# Single-residue changes in a nanobody against a Capnocytophaga DUF6922 protein

The starting design was a 117-residue nanobody (VHH), modelled with all three CDR loops against a largely helical surface of a DUF6922 domain-containing protein from Capnocytophaga. All structures and effects on binding were computed, not measured.

Target sequence: MKSAFLDKKFRDCIHPRVFWDCNFEELDIKKDKVFIIGRVLMRGTDKEIHFIEDNFSLKEIKEAVEKSTEVDDICVNYYRKLYLYESRRK

Starting design: QVQLVESGGGLVQPGGSLRLSCAASRSISRSRIMGWYRQAPGKERESVASHTGIGETNYADSVKGRFTISRDNAKNTVYLQMNSLKPEDTAVYYCTTRIVWGSEYSWGQGTQVTVSS

Predicted starting complex, target first:
Amino acid sequence: MKSAFLDKKFRDCIHPRVFWDCNFEELDIKKDKVFIIGRVLMRGTDKEIHFIEDNFSLKEIKEAVEKSTEVDDICVNYYRKLYLYESRRK
Amino acid sequence: QVQLVESGGGLVQPGGSLRLSCAASRSISRSRIMGWYRQAPGKERESVASHTGIGETNYADSVKGRFTISRDNAKNTVYLQMNSLKPEDTAVYYCTTRIVWGSEYSWGQGTQVTVSS
């Protein structure tokens, strides 16, 4: 994983307002992956959600939403279905 | 911000067919539902058809068996094939999209379909 480059893209693409409850400058896209993915999927704009889908694999997103305490069941179930769907097409 | 542009509307006789197209301004995410709504004069906007990123489709009862939604990801385009058209299908047809778990819809400008002798 291209952590320094990805971290810069994260900071360029995601508005700090999404993380109002923590120090945005101390977030690490690699270390805080589960938290960042879950928060952006639930609170982000369309562009910010697109950033997640462009920069993480479907497996990574599925596993993150399954571990997150912030992601609602509709989102979790959708990524589970999407992962299975894409796996069948390989 | 996905921009949607509909085309393919027009005037057609009862029993006829039309194919509506909806071009999206960018690649359509796998997590997006694509759909068609319509609004007839004096009526509320209603869902007609929807298509998920995993191929699931849904149709209003009034159009089942007559309308088919399809999706061409290579062309960033969604289609609505409308067969056996009836006067009650007359409406402005809108292409729409939303994230599966989201409540915010994006809408096209609409295309008029008129079914009349």

Residues are numbered sequentially along each chain, not by an antibody scheme. In CDR1, S29 and S31 hydrogen-bonded to target E53, and S31 also lay against target Y78. Binder R30 made a backbone hydrogen bond to target Y78 and rested on target L82, while binder R32 formed a salt bridge with target D46. In CDR2, I54 lay across target K81, L82 and Y85. In CDR3, V100 met target Y78, and W101 sat among target L41, I74, C75, Y78 and Y79, hydrogen-bonding to the L41 backbone.

## 1. I99V

I99V, in CDR3, left predicted binding about where it was. Isoleucine had grazed target D46, whereas valine grazed target I49, and binder S31 lost its packing against target Y78. Neither side chain engaged the target much, which may explain why a methyl group mattered so little. The starting sequence remained the working design.

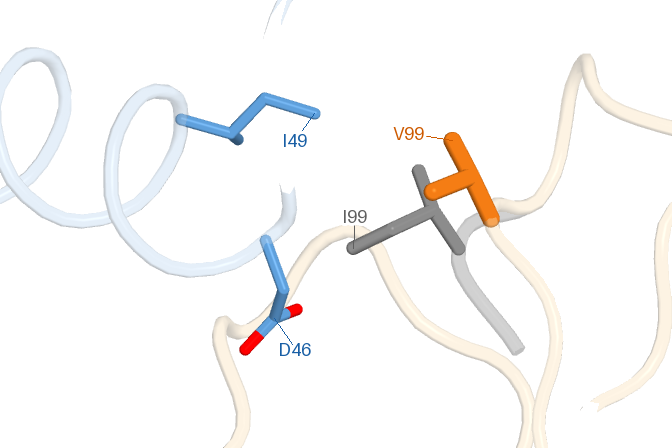
I99V near target D46 and I49, with the old side chain in gray, the new one in orange and target residues in blue. Throughout, dashed lines are the polar contacts of just the one model drawn; the text goes by what most predictions agree on, which may be fewer bonds.

## 2. W101V

With W101V, in CDR3, the nanobody was predicted to bind far less readily. The variant could not be placed reliably on the target. Valine lacks both the broad ring that had spanned the target's hydrophobic patch and the NH that had bonded to the target L41 backbone, probably accounting for the loss. W101 was retained.

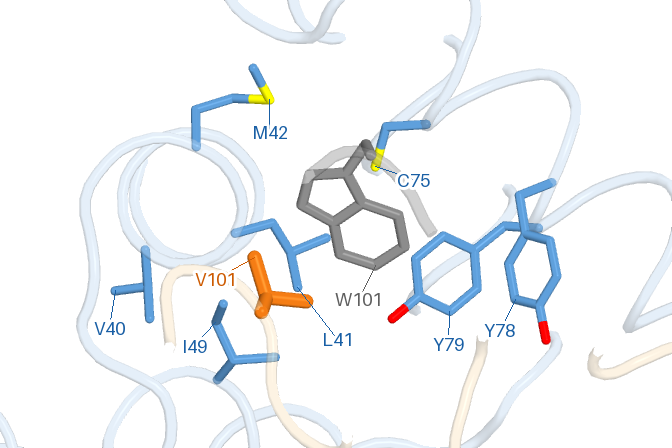
W101V laid onto the earlier design's pose, with target L41, C75, Y78 and Y79.

## 3. S31E

Our calculations indicated that S31E, in CDR1, disfavored complex formation. Serine had hydrogen-bonded to target E53 and touched target Y78. No dependable pose emerged for glutamate, but repulsion from the like-charged E53 was a plausible cause. The change was dropped.

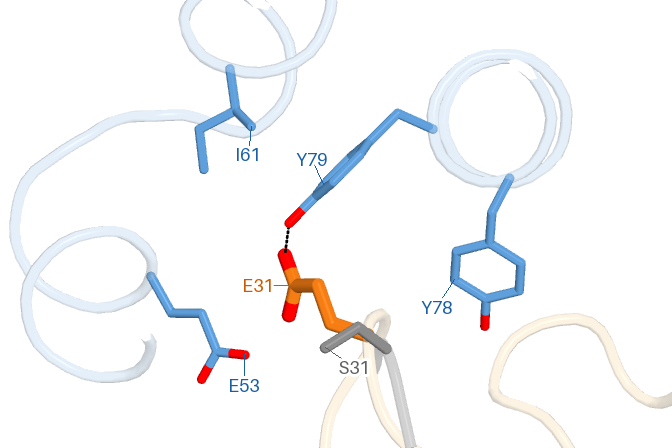
S31E with target E53, I61, Y78 and Y79.

## 4. W101D

Put simply, W101D was expected to make the binder stick far less tightly, and its position on the target became uncertain. Aspartate would put a small, charged group where the indole had met target L41, I74, C75, Y78 and Y79, presumably sacrificing packing while adding a cost for shedding water. Tryptophan stayed.

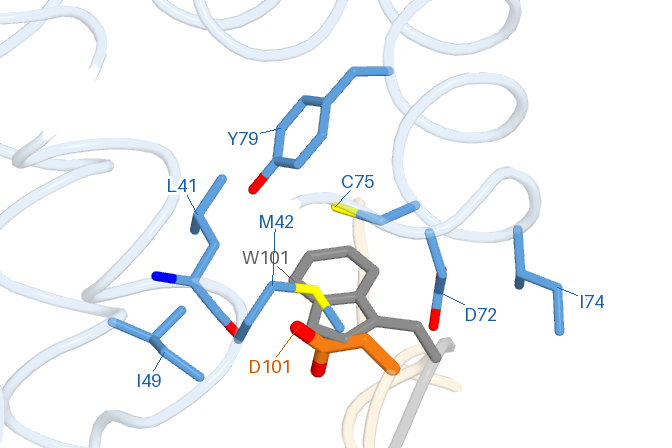
W101D laid onto the earlier design's pose, with target L41, D72, I74, C75 and Y79.

## 5. I54V

The effect of I54V, in CDR2, was to raise predicted affinity. Valine kept isoleucine's contacts with target K81, L82 and Y85 and added target Y78, although binder S31 no longer rested on that tyrosine. The shorter branched side chain may have let the loop settle more closely against the helix. I54V entered the working design.

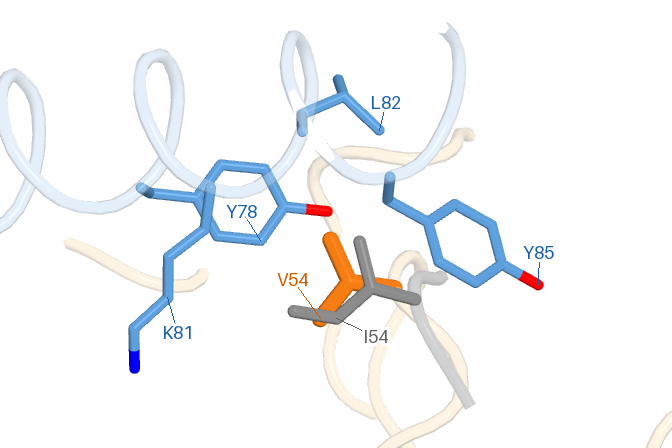
I54V with target Y78, K81, L82 and Y85.

## 6. V100F

For V100F, in CDR3, computed binding fell sharply. Valine had rested against target Y78, and phenylalanine gave no trustworthy arrangement of the complex. The ring may have been too large for the space beside the tyrosine. V100 was kept.

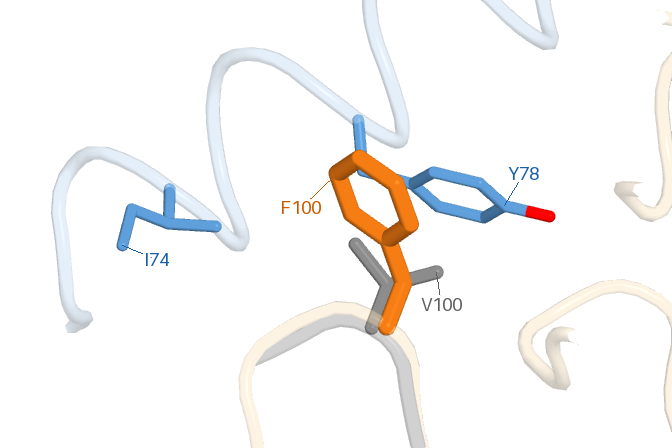
V100F with target I74 and Y78.

## 7. S29G

Carrying S29G, in CDR1, the nanobody was predicted to bind much as before. In the working design, serine only brushed target H50 and E53. Glycine made no persistent contact, and binder R30 lost its packing on target L58. The serine side chain apparently contributed little, and the change was not adopted.

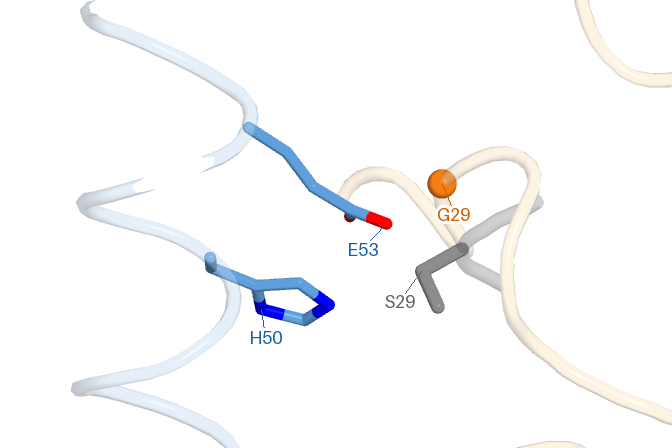
S29G with target H50 and E53.

## 8. V54Y

The calculations indicated that V54Y disfavored association. Tyrosine still lay against target Y78, K81 and Y85 but gave up L82. Binder S31 regained target Y78, while binder E56 lost a salt bridge with target K81. The bulkier ring probably disturbed the fit of CDR2 along the helix, and valine remained.

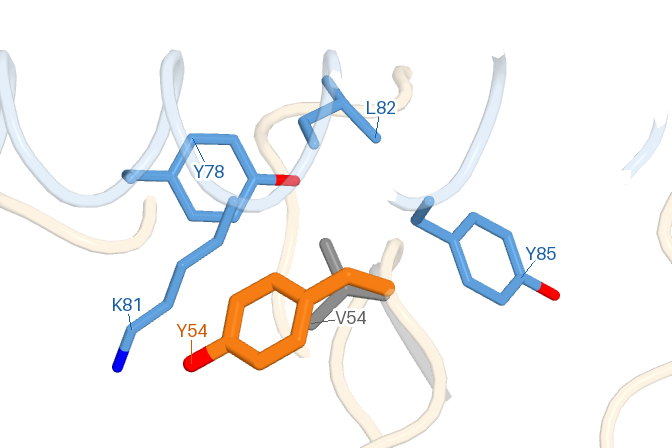
V54Y with target Y78, K81, L82 and Y85.

## 9. G55T

In short, G55T, in CDR2, made the modelled binder hold far less tightly. Glycine had only skimmed target Y85, and the variant had no reliable pose, so contacts did not explain the loss. The loop may need a backbone conformation that glycine adopts more easily. G55 was retained.

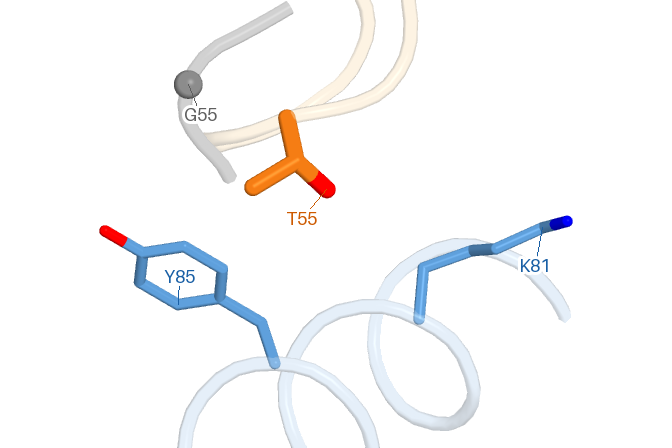
G55T with target K81 and Y85.

## 10. V54Q

What V54Q did was lower predicted affinity greatly. Valine's packing on target Y78, K81, L82 and Y85 gave way to an ill-defined complex. Together with the isoleucine and tyrosine results, this suggested a site suited to a compact nonpolar group and poorly suited to a flexible, polar amide. The change was discarded.

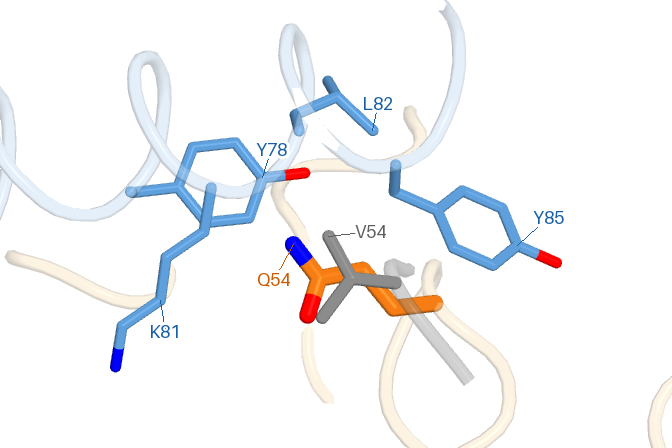
V54Q with target Y78, K81, L82 and Y85.

## 11. I99L

After I99L, computed binding stayed roughly level. Leucine packed against target I49, where isoleucine had only lightly met D46 and I49. Binder S27 gained a backbone hydrogen bond to target H50, and binder R30 gained a salt bridge with target E86 while losing target L58. These new contacts brought no clear net benefit, and I99 stayed.

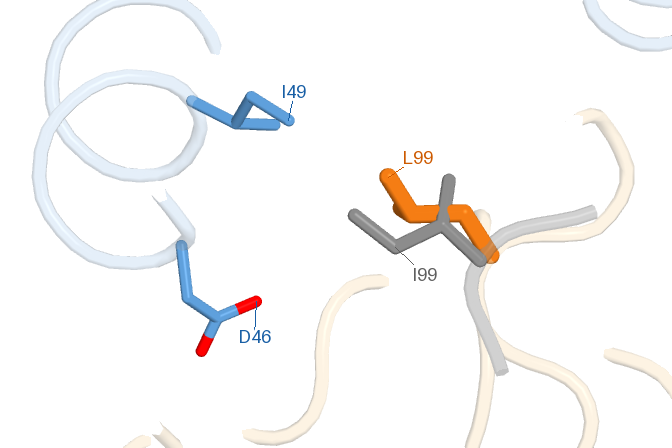
I99L with target D46 and I49.

## 12. G102R

With G102R, in CDR3, the nanobody was predicted to bind more readily. Glycine had made no lasting contact, whereas arginine hydrogen-bonded to the backbone of target L41, M42 and G44, where a helix runs into a loop. Carbonyls exposed at a helix end are good partners for a guanidinium group, which likely explained the gain. G102R joined I54V in the working design.

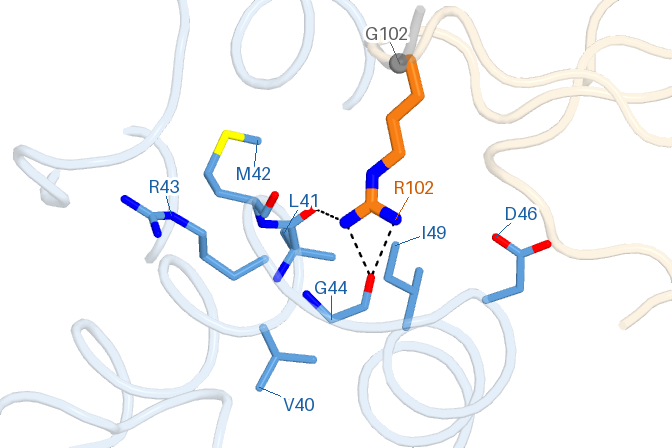
G102R with target L41, M42, R43 and G44.

## 13. S31L

Our calculations indicated that S31L favored complex formation. Serine's backbone and side-chain hydrogen bonds to target E53 were replaced by leucine packing against target E53, Y78 and Y79. Covering this partly aromatic surface was apparently worth more than the polar bonds, and leucine did so without the charge that glutamate had introduced. S31L was carried forward.

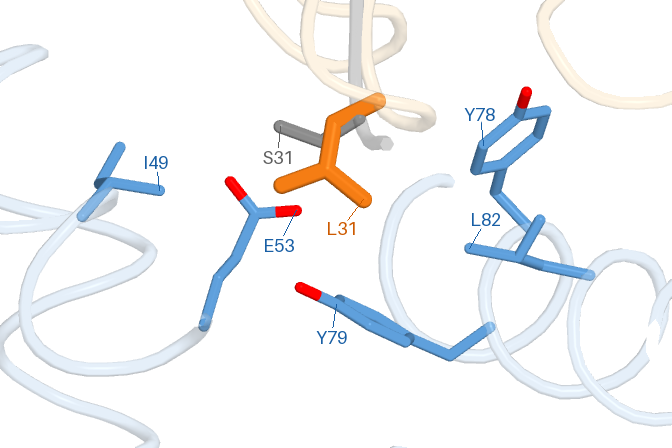
S31L with target E53, Y78 and Y79.

## 14. G53V

Simply stated, G53V, in CDR2, was expected to make the binder stick more tightly. Glycine's backbone hydrogen bond to target Y78 gave way to valine packing on target Y85. Elsewhere, binder R30 gained a salt bridge with target E53, and binder T52 and I99 came to rest on target Y78 and D46, respectively. In exchange, binder L31 lost target Y78, binder W101 lost target M42, and binder R102 lost its bond to the target L41 backbone.

Because contacts shifted in all three loops, the benefit may have reflected a reseating of the nanobody as well as the new nonpolar contact. G53V was added to the working design.

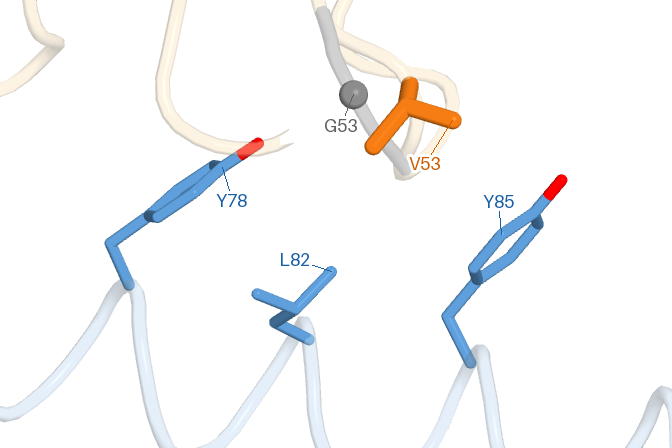
G53V with target Y78, L82 and Y85.

## 15. R102H

For R102H, predicted binding dropped steeply. Arginine had still been hydrogen-bonded to the backbone of target G44, and the histidine variant could not be positioned with confidence. Its shorter, mostly neutral ring may have added bulk without reaching that backbone, offering neither arginine's bond nor glycine's small size. R102 was kept.

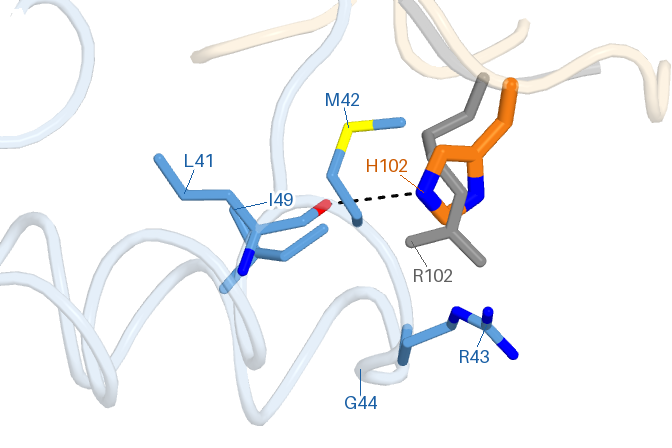
R102H with target L41, M42, R43 and G44.

## 16. W101H

The effect of W101H was a large fall in computed affinity, with no well-defined pose. Tryptophan had bonded to the target L41 backbone and packed against target L41, I74, C75 and Y79. Histidine can also donate a hydrogen bond from its ring, so this result, alongside those for valine and aspartate, pointed to a need for the large nonpolar indole surface. W101 remained.

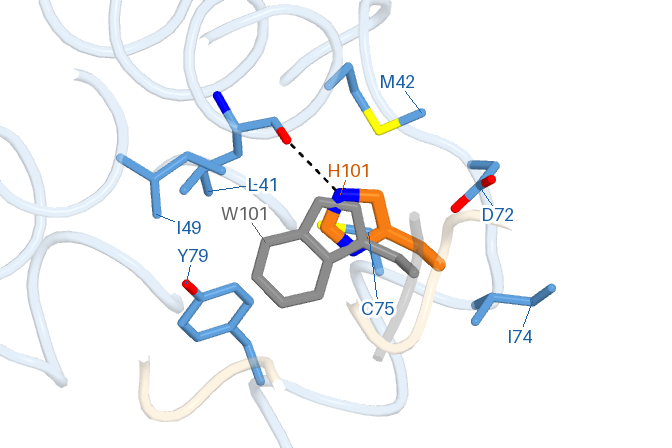
W101H with target L41, I74, C75 and Y79.

## 17. S29D

Bearing S29D, the nanobody was predicted to bind about as readily as before. Aspartate hydrogen-bonded to and lay against target H50, which serine had merely grazed. As with glycine here, the result suggested a peripheral position, where a new polar bond may only replace one with water. The change was not carried forward.

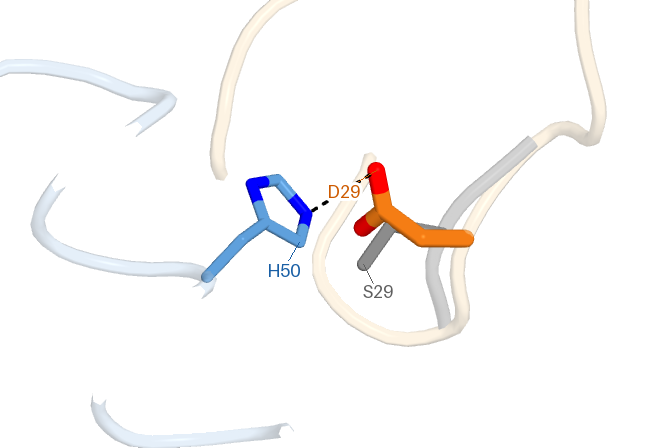
S29D with target H50.

## The final design

The best design combined S31L, G53V, I54V and G102R. It was predicted to bind far better than the starting design, and its interface was modelled with confidence.

Final design: QVQLVESGGGLVQPGGSLRLSCAASRSISRLRIMGWYRQAPGKERESVASHTVVGETNYADSVKGRFTISRDNAKNTVYLQMNSLKPEDTAVYYCTTRIVWRSEYSWGQGTQVTVSS

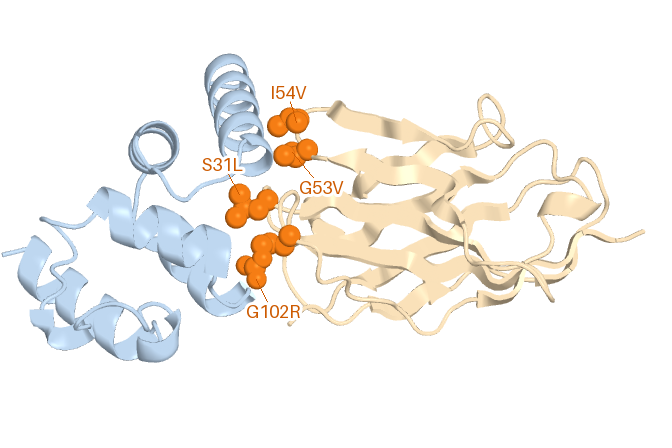
The whole final complex, with the target in pale blue, the binder in pale orange and side chains that differ from the start as orange spheres.

## What the target wants from a binder

The predictions favored a nonpolar core built on binder W101, set against target L41, I74, C75 and Y79 and bonded to the L41 backbone. Around it they favored aliphatic binder side chains: V100 on target Y78, V53 on target Y85, V54 across target Y78, K81, L82 and Y85, and L31 against target E53 and Y79.

At the edges, they favored a long hydrogen-bond donor, binder R102, reaching the target backbone at G44. The final model also paired binder R30 with target E53 and E86, binder R32 with target D46, and binder E56 with target K81, although these binder positions were never varied.

The predictions argued against smaller replacements for binder W101, phenylalanine at 100, tyrosine or glutamine at 54, glutamate at 31, threonine in place of G55, and histidine at 102. Binder positions 29 and 99 tolerated the changes tried, and extra contacts there gave no clear gain in predicted binding.